Engineer: The surface this nanobody covers on CheY, a chemotaxis protein from Burkholderiaceae, spans two helices and the strand between them.

The target is: MRKKLLLADDDANATAAVAVFFESHNFEVRTATDGITALRWFSTWQPDAAMLDIDMPRANGYEVARHVRRTESLGKRTLLVAITGEMPPHEVAAKCYQAGFDLHVAKPADVKALAEFVIQGITR

The starting binder is: EVQLLESGGGEVQPGGSLRLSCAASGFTFSDYEMSWYRQAPGKQREWVSVISKDGDPSYAESVKGRFTISRDNAKNTLYLQMSSLRAEDTAVYYCARLRDIRGLYRMDSWGQGTLVTVKP

Structure prediction before any mutation:
């Protein structure tokens, strides 16, 4: 059964290369351009992993991650990756951990490093 | 084997001060950014402070002006100087290592924590 990846970023160009890469590795990929659409996919599609830009309209990436962690079942943990250009990276990483992300990635993302982490982190 | 061992916790009156230490071993301490987190009973773990490899600190708003993070790379030790302590600072305090590989950041190692109790 194909693994499911959600890409949530209000810039469709930022997700294009990542989507193509993961689709070539037998992932089913869906996209969202705002935080509310992302939350709908979490509830209706239940991705195995999600990559969330912090600066999304309607609900930012921190708000989305906190909601996912509050509502997901015990023993089921979605792999959450934050992607952002915010600085400084060490303070941003601390905020991301606090919100429930497993990893923070500074823009521009190293797609190969990110893919290695996501593929290894999916245990479902 | 990465080990982080916190110490210096205890009971203190409101307005008092404590200094926490985190002894690190099993890795090159100076290559890593280091942080403090805390967890009060029944609450989620929250970030307190982080310090870069070069000694640049950042603080959660709730502790700015009261807490000072520092590091001694020669002793492989992270510190948190806490002053003007309040009841809401009561928590188990954890030391954590921030890993940075090619722009991927995560907290990958944690200590077992040290308890700080601010008495009413």
């Amino acid at each position: 059964m194909r693994k499911k990846l959600l890409l949530a970023d209000d810039d469709a160009n930022a997700t294009a290369a990542v989507a193509v890469f993961f689709e070539s590795h037998n992932f089913e990929v869906r996209t969202a351009t705002d935080g509310i659409t992302a939350l709908r996919w979490f509830s209706t599609w239940q991705p195995d992993a999600a990559m969330l830009d912090i600066d999304m309209p309607r609900a930012n990436g921190y708000e989305v991650a906190r909601h996912v962690r509050r509502t997901e079942s015990l023993g089921k943990r979605t792999l959450l990756v934050a992607i952002t250009g915010e600085m400084p990276p060490h303070e941003v990483a601390a905020k991301c951990y606090q919100a429930g992300f497993d990893l923070h990635v500074a823009k521009p993302a190293d797609v190969k490093a990110l893919a290695e982490f996501v593929i290894q982190g999916i245990t479902r | 084997e990465v080990q982080l061992l916190e110490s210096g916790g205890g009971e203190v009156q409101p307005g008092g001060s404590l200094r926490l230490s985190c002894a690190a071993s099993g890795f090159t301490f100076s290559d890593y950014e280091m942080s403090w987190y805390r967890q009060a009973p029944g609450k989620q773990r929250e970030w307190v402070s982080v310090i870069s490899k070069d000694g640049d600190p950042s603080y959660a708003e709730s502790v700015k002006g009261r807490f000072t993070i520092s590091r001694d790379n020669a002793k492989n030790t992270l510190y948190l100087q806490m002053s003007s302590l309040r009841a809401e600072d009561t928590a188990v305090y954890y030391c954590a290592r921030l890993r940075d590989i090619r722009g991927l950041y995560r907290m990958d190692s944690w200590g077992q924590g040290t308890l700080v109790t601010v008495k009413p």

Analyst: Every structure and binding effect here, however believable, is computed rather than measured. Numbering runs sequentially along each chain, with no antibody scheme.

Engineer: In the binder's CDR3, G103 makes a backbone hydrogen bond with the target's A106. What does G103Y do?

Analyst: It is predicted to destabilize the complex greatly, and the mutant cannot be placed reliably. Pairing so closely with the strand may leave no room for a ring.

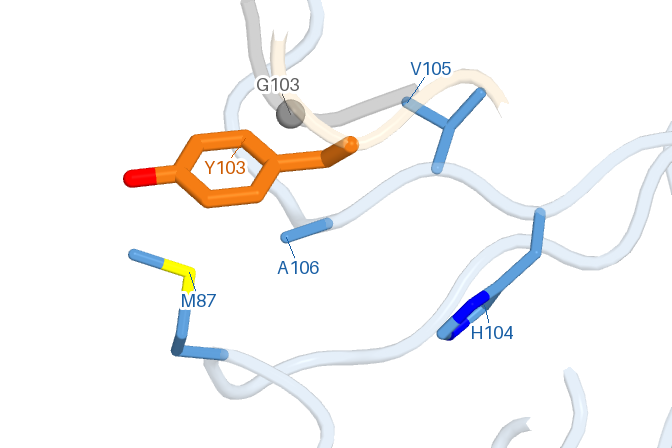
G103Y is shown near the target's H104, V105 and A106, with the old side chain gray, the new one orange and target residues blue. Here and below, any dashes link polar atoms that lie close in one sampled model; only those that persist from model to model count as bonds in the text.

Engineer: And S52Y+Y105V? S52 grazes the target's H90, while Y105 lies against its P89, A93 and H104 and pairs with the H104 backbone.

Analyst: That mutant comes out far behind in the prediction, with no dependable binding arrangement. Losing the ring at 105 is a plausible cause, but the bulk added at 52 could also matter.

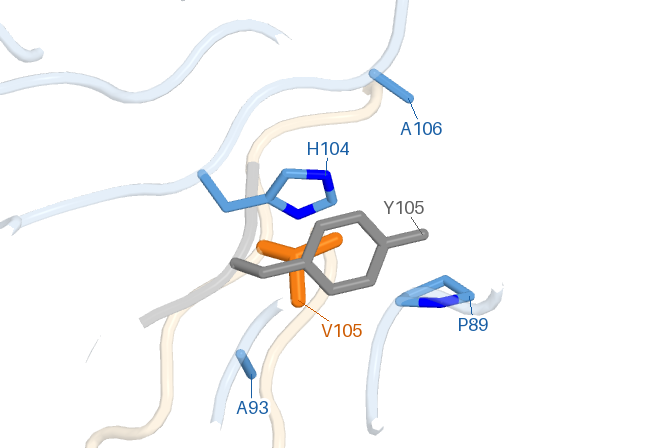
Y105V is shown with the target's P89, A93 and H104.

Engineer: V50 in CDR2 rests on the target's H90. How does V50D fare?

Analyst: It is expected to hurt, and its placement is uncertain. A carboxylate here would probably be partly buried, and close to the target's acidic E91.

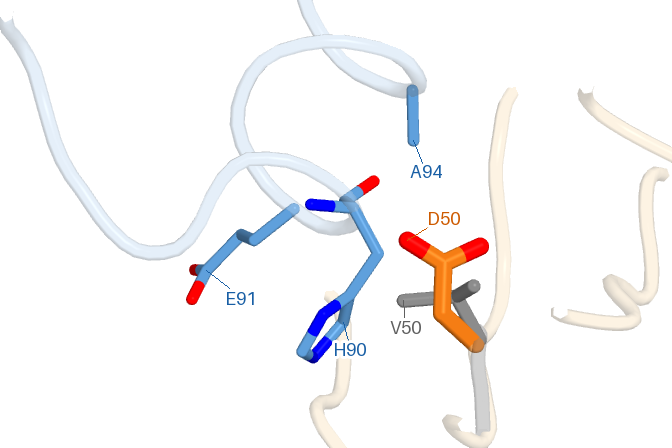
V50D is laid onto the earlier design's pose beside the target's H90, E91 and A94.

Engineer: What about L104I+M107Y? L104 touches the target's L103, V105 and A113, and M107 its A94 and Y97.

Analyst: The pair is predicted to stabilize the complex, giving the best design so far, on which further swaps are made. I104 trades the target's L103 for L114 and F117, and Y107 meets its A93 and Y97. A closer fit against either helix could explain the gain.

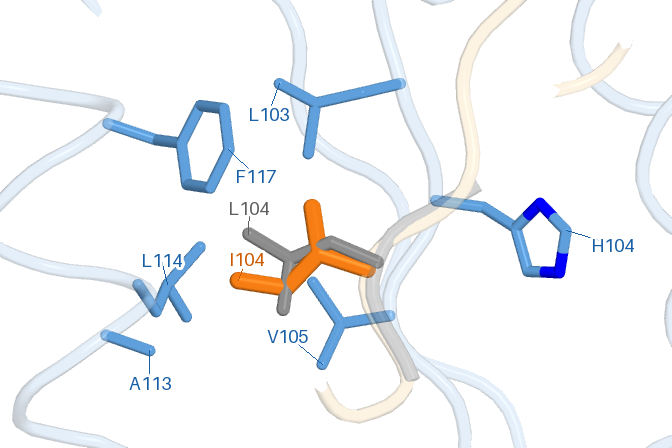
L104I is shown among the target's L103, V105, A113, L114 and F117.

Engineer: R106 now leans on the target's L103. What happens with R106L?

Analyst: The prediction is about level, so R106 stays. Leucine reaches the target's L103 and F117, and the binder's Q44 and R45 pick up contacts. This position may need only a nonpolar stretch, which arginine's stem also supplies.

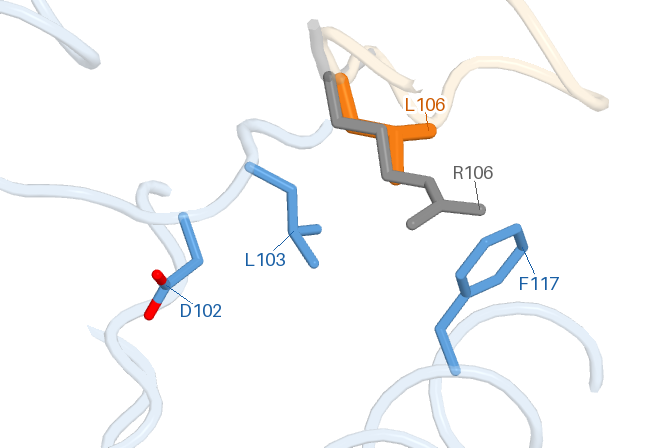
R106L is shown with the target's D102, L103 and F117.

Engineer: L98 sits against the target's H90 and A93. How about L98Q?

Analyst: The mutant is expected to be a much weaker binder. Glutamine finds no lasting partner, and other contacts shift, with the binder's E33 leaving the target's H90. A polar amide probably suits this spot poorly.

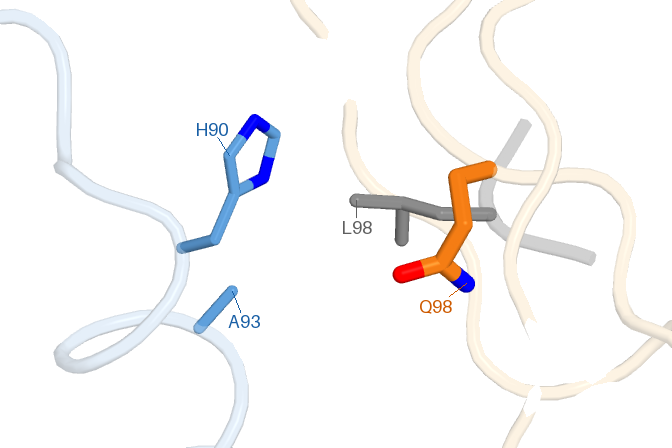
L98Q is shown beside the target's H90 and A93.

Engineer: Y105 touches the target's P89 and H104 and bonds to the H104 backbone. What does Y105P do?

Analyst: It falls far behind in the prediction, and no clear binding geometry emerges. Proline lacks both the aromatic ring and a backbone NH, so it likely disrupts packing and strand pairing together.

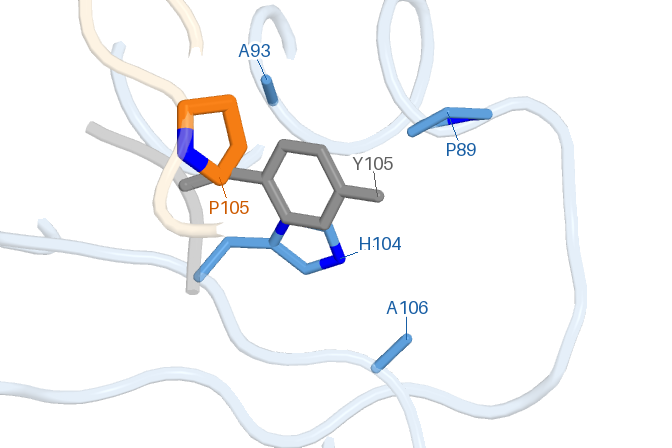
Y105P is shown with the target's P89, H104 and A106.

Engineer: And I104M+Y105F? Alongside those tyrosine contacts, I104 meets the target's V105, A113, L114 and F117.

Analyst: Together they are expected to hurt. F105 keeps the tyrosine's contacts and adds the target's A93, while M104 loses the target's L114 and F117. That suggests the methionine fits less well, though the missing hydroxyl could contribute.

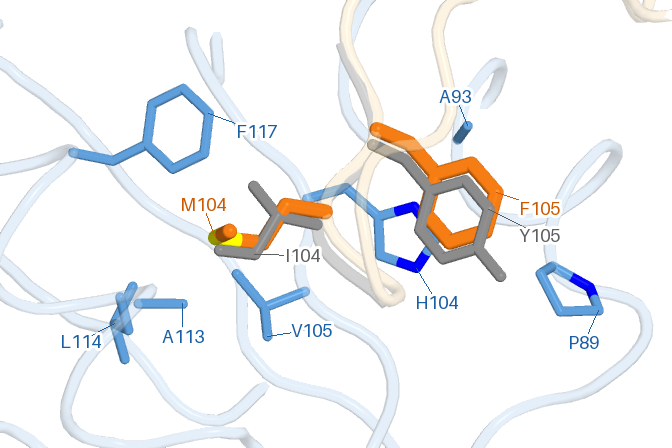
I104M+Y105F is shown with the target's P89, H104, V105, L114 and F117.

Engineer: Y107 lies on the target's A93 and Y97. What about Y107I?

Analyst: That swap is predicted to destabilize the complex. Isoleucine holds the target's Y97 but loses A93, probably because it spans less of the helix than a ring.

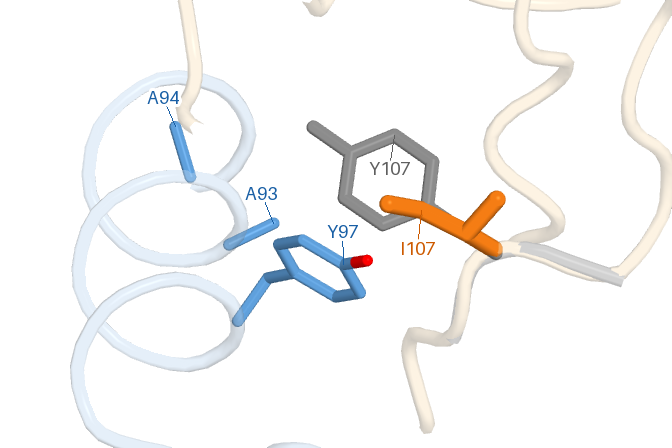
Y107I is shown against the target's A93, A94 and Y97.

Engineer: Returning to Y105, on the target's P89 and H104, how does Y105L fare?

Analyst: It is expected to be a far weaker binder. Yet leucine keeps those contacts and the backbone bond, and adds the target's A93, so the contacts don't explain the drop. A flat aromatic face may be what matters.

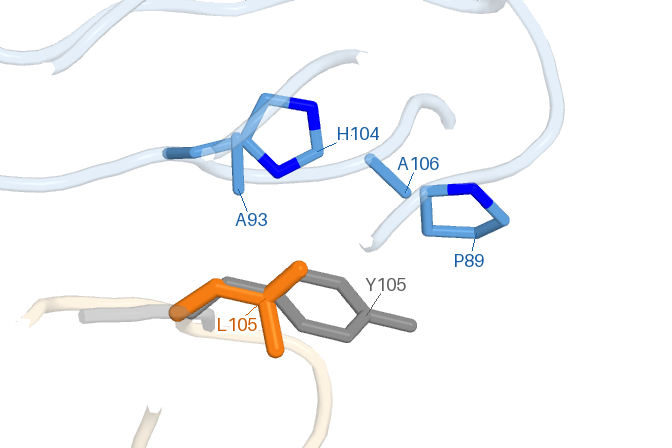
Y105L is shown with the target's P89, A93 and H104.

Engineer: S58 in CDR2 touches and hydrogen-bonds to the target's E91. What does S58R do?

Analyst: It comes out behind in the prediction. Arginine forms a salt bridge with the target's E91 and reaches H90, but the binder's L98 loses that histidine. The long side chain may disturb more than its charge repays.

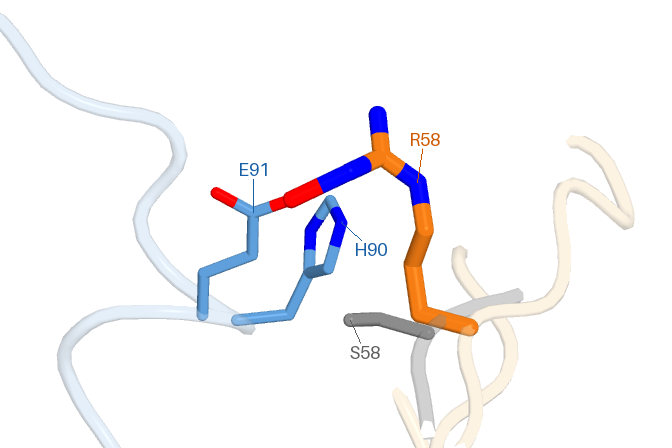
S58R is shown beside the target's H90 and E91.

Engineer: What about E33S+Y107I? E33 in CDR1 contacts the target's H90, and Y107 its A93 and Y97.

Analyst: Predicted binding is essentially unchanged, and neither swap is kept. S33 only brushes the target's H90, and I107 again holds just Y97. Since Y107I alone is expected to hurt, E33S appears to compensate, perhaps by removing a poorly placed charge.

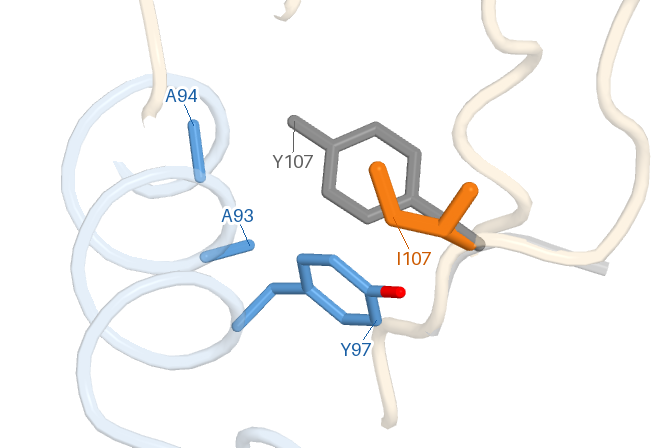
Y107I, from E33S+Y107I, is shown with the target's A93, A94 and Y97.

Engineer: And S58K+L98F? S58 bonds to the target's E91, and L98 meets its H90 and A93.

Analyst: This mutant is expected to be a weaker binder. K58 loses the bond to the target's E91, F98 keeps only H90, and framework contacts rearrange. Either larger side chain could be crowding the helix.

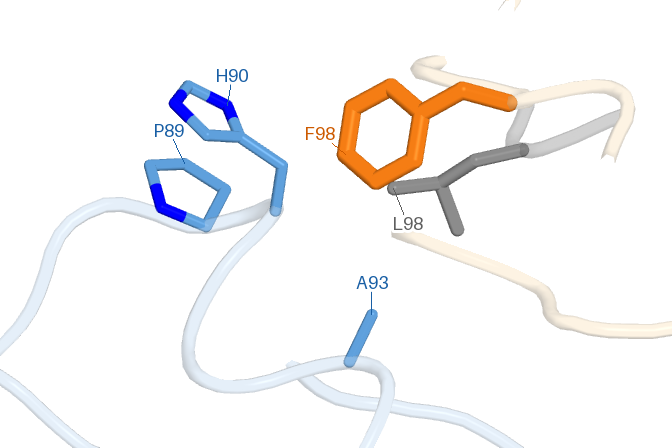
L98F is shown near the target's P89, H90 and A93.

Engineer: I101 in CDR3 rests against the target's F117. What happens with I101Y?

Analyst: It comes out ahead in the prediction and joins the best design so far. Tyrosine keeps that contact, and the binder's R106 now reaches the same phenylalanine. Ring-against-ring packing may cover it better.

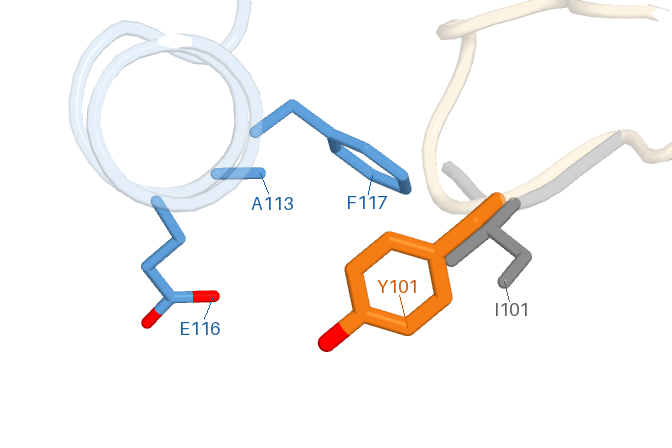
I101Y is shown with the target's A113, E116 and F117.

Engineer: R99 has no consistent partner on the target. How about R99L?

Analyst: It makes no real difference to the prediction and is left out. Leucine reaches the target's F117, which may already be well covered by the binder's Y101, I104 and R106.

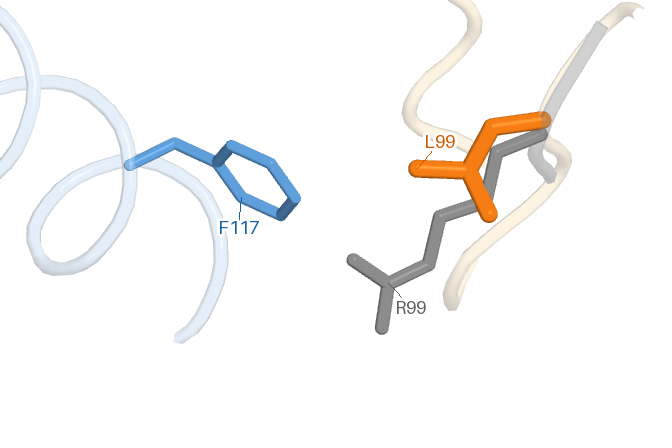
R99L is shown beside the target's F117.

Engineer: E33 now both touches and hydrogen-bonds to the target's H90. What does E33T do?

Analyst: It is expected to help and is carried into the best design so far. Threonine gives up the hydrogen bond but stays against the histidine, which the binder's S52 now contacts too. As E33S suggests, a small neutral side chain seems to fit better.

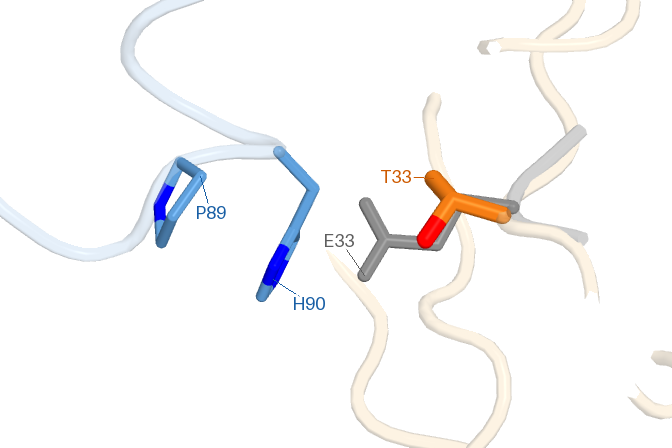
E33T is shown near the target's P89 and H90.

Engineer: R102 forms a salt bridge with the target's D110 and touches its A113. How does R102W fare?

Analyst: It is predicted to destabilize the complex severely. Tryptophan makes no persistent contact, and the binder's I104 slips off the target's L114. The charge pair probably anchors this part of CDR3.

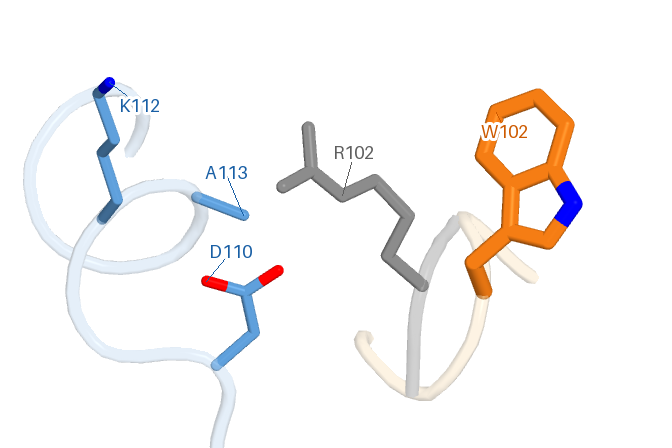
R102W is shown with the target's D110, K112 and A113.

Engineer: And I104Y+R106D? I104 sits among the target's V105, A113, L114 and F117, and R106 on its L103 and F117.

Analyst: The pair comes out far behind in the prediction. Y104 adds the target's L103 and hydrogen bonds to its D110 and L114 backbones, while D106 loses F117. The ring may be too bulky, or aspartate may be repelled by the target's D102; the two effects cannot be separated.

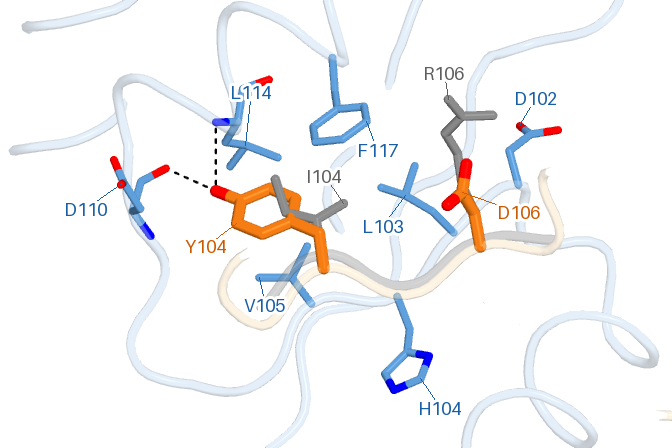
I104Y+R106D is shown with the target's D102, L103, D110, L114 and F117.

Engineer: Which design is best overall?

Analyst: The one carrying E33T+I101Y+L104I+M107Y. It is expected to be a much stronger binder than the start, and its interface is modelled with confidence.

Its sequence is: EVQLLESGGGEVQPGGSLRLSCAASGFTFSDYTMSWYRQAPGKQREWVSVISKDGDPSYAESVKGRFTISRDNAKNTLYLQMSSLRAEDTAVYYCARLRDYRGIYRYDSWGQGTLVTVKP

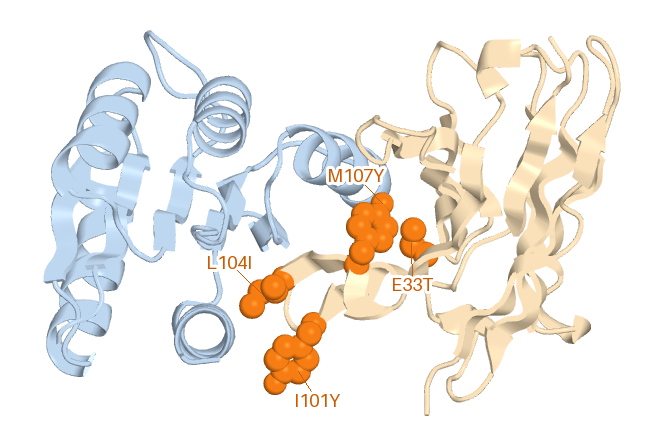
The whole complex is shown with the target pale blue, the binder pale orange and the side chains of E33T+I101Y+L104I+M107Y as orange spheres.

Engineer: So what does this target want from a binder?

Analyst: The predictions favor a CDR3 that pairs with the target's strand through G103 and Y105, with R102 supplying a positive charge for the target's D110. They favor I104 and Y101 against the helix bearing the target's F117, and L98 and Y107 against the other helix, where the framework's Y37, R45, W47 and W110 also lie. Around the target's H90 and E91, they prefer small, uncharged side chains such as T33, V50 and S58. Binder positions 99 and 106 tolerate leucine without gain.

On the binder, they argue against bulk at 103, nonaromatic residues at 105, a polar amide at 98, an acid at 50, long basic side chains at 58 and giving up the salt bridge at 102. Extra contacts alone are a poor guide to better predicted binding.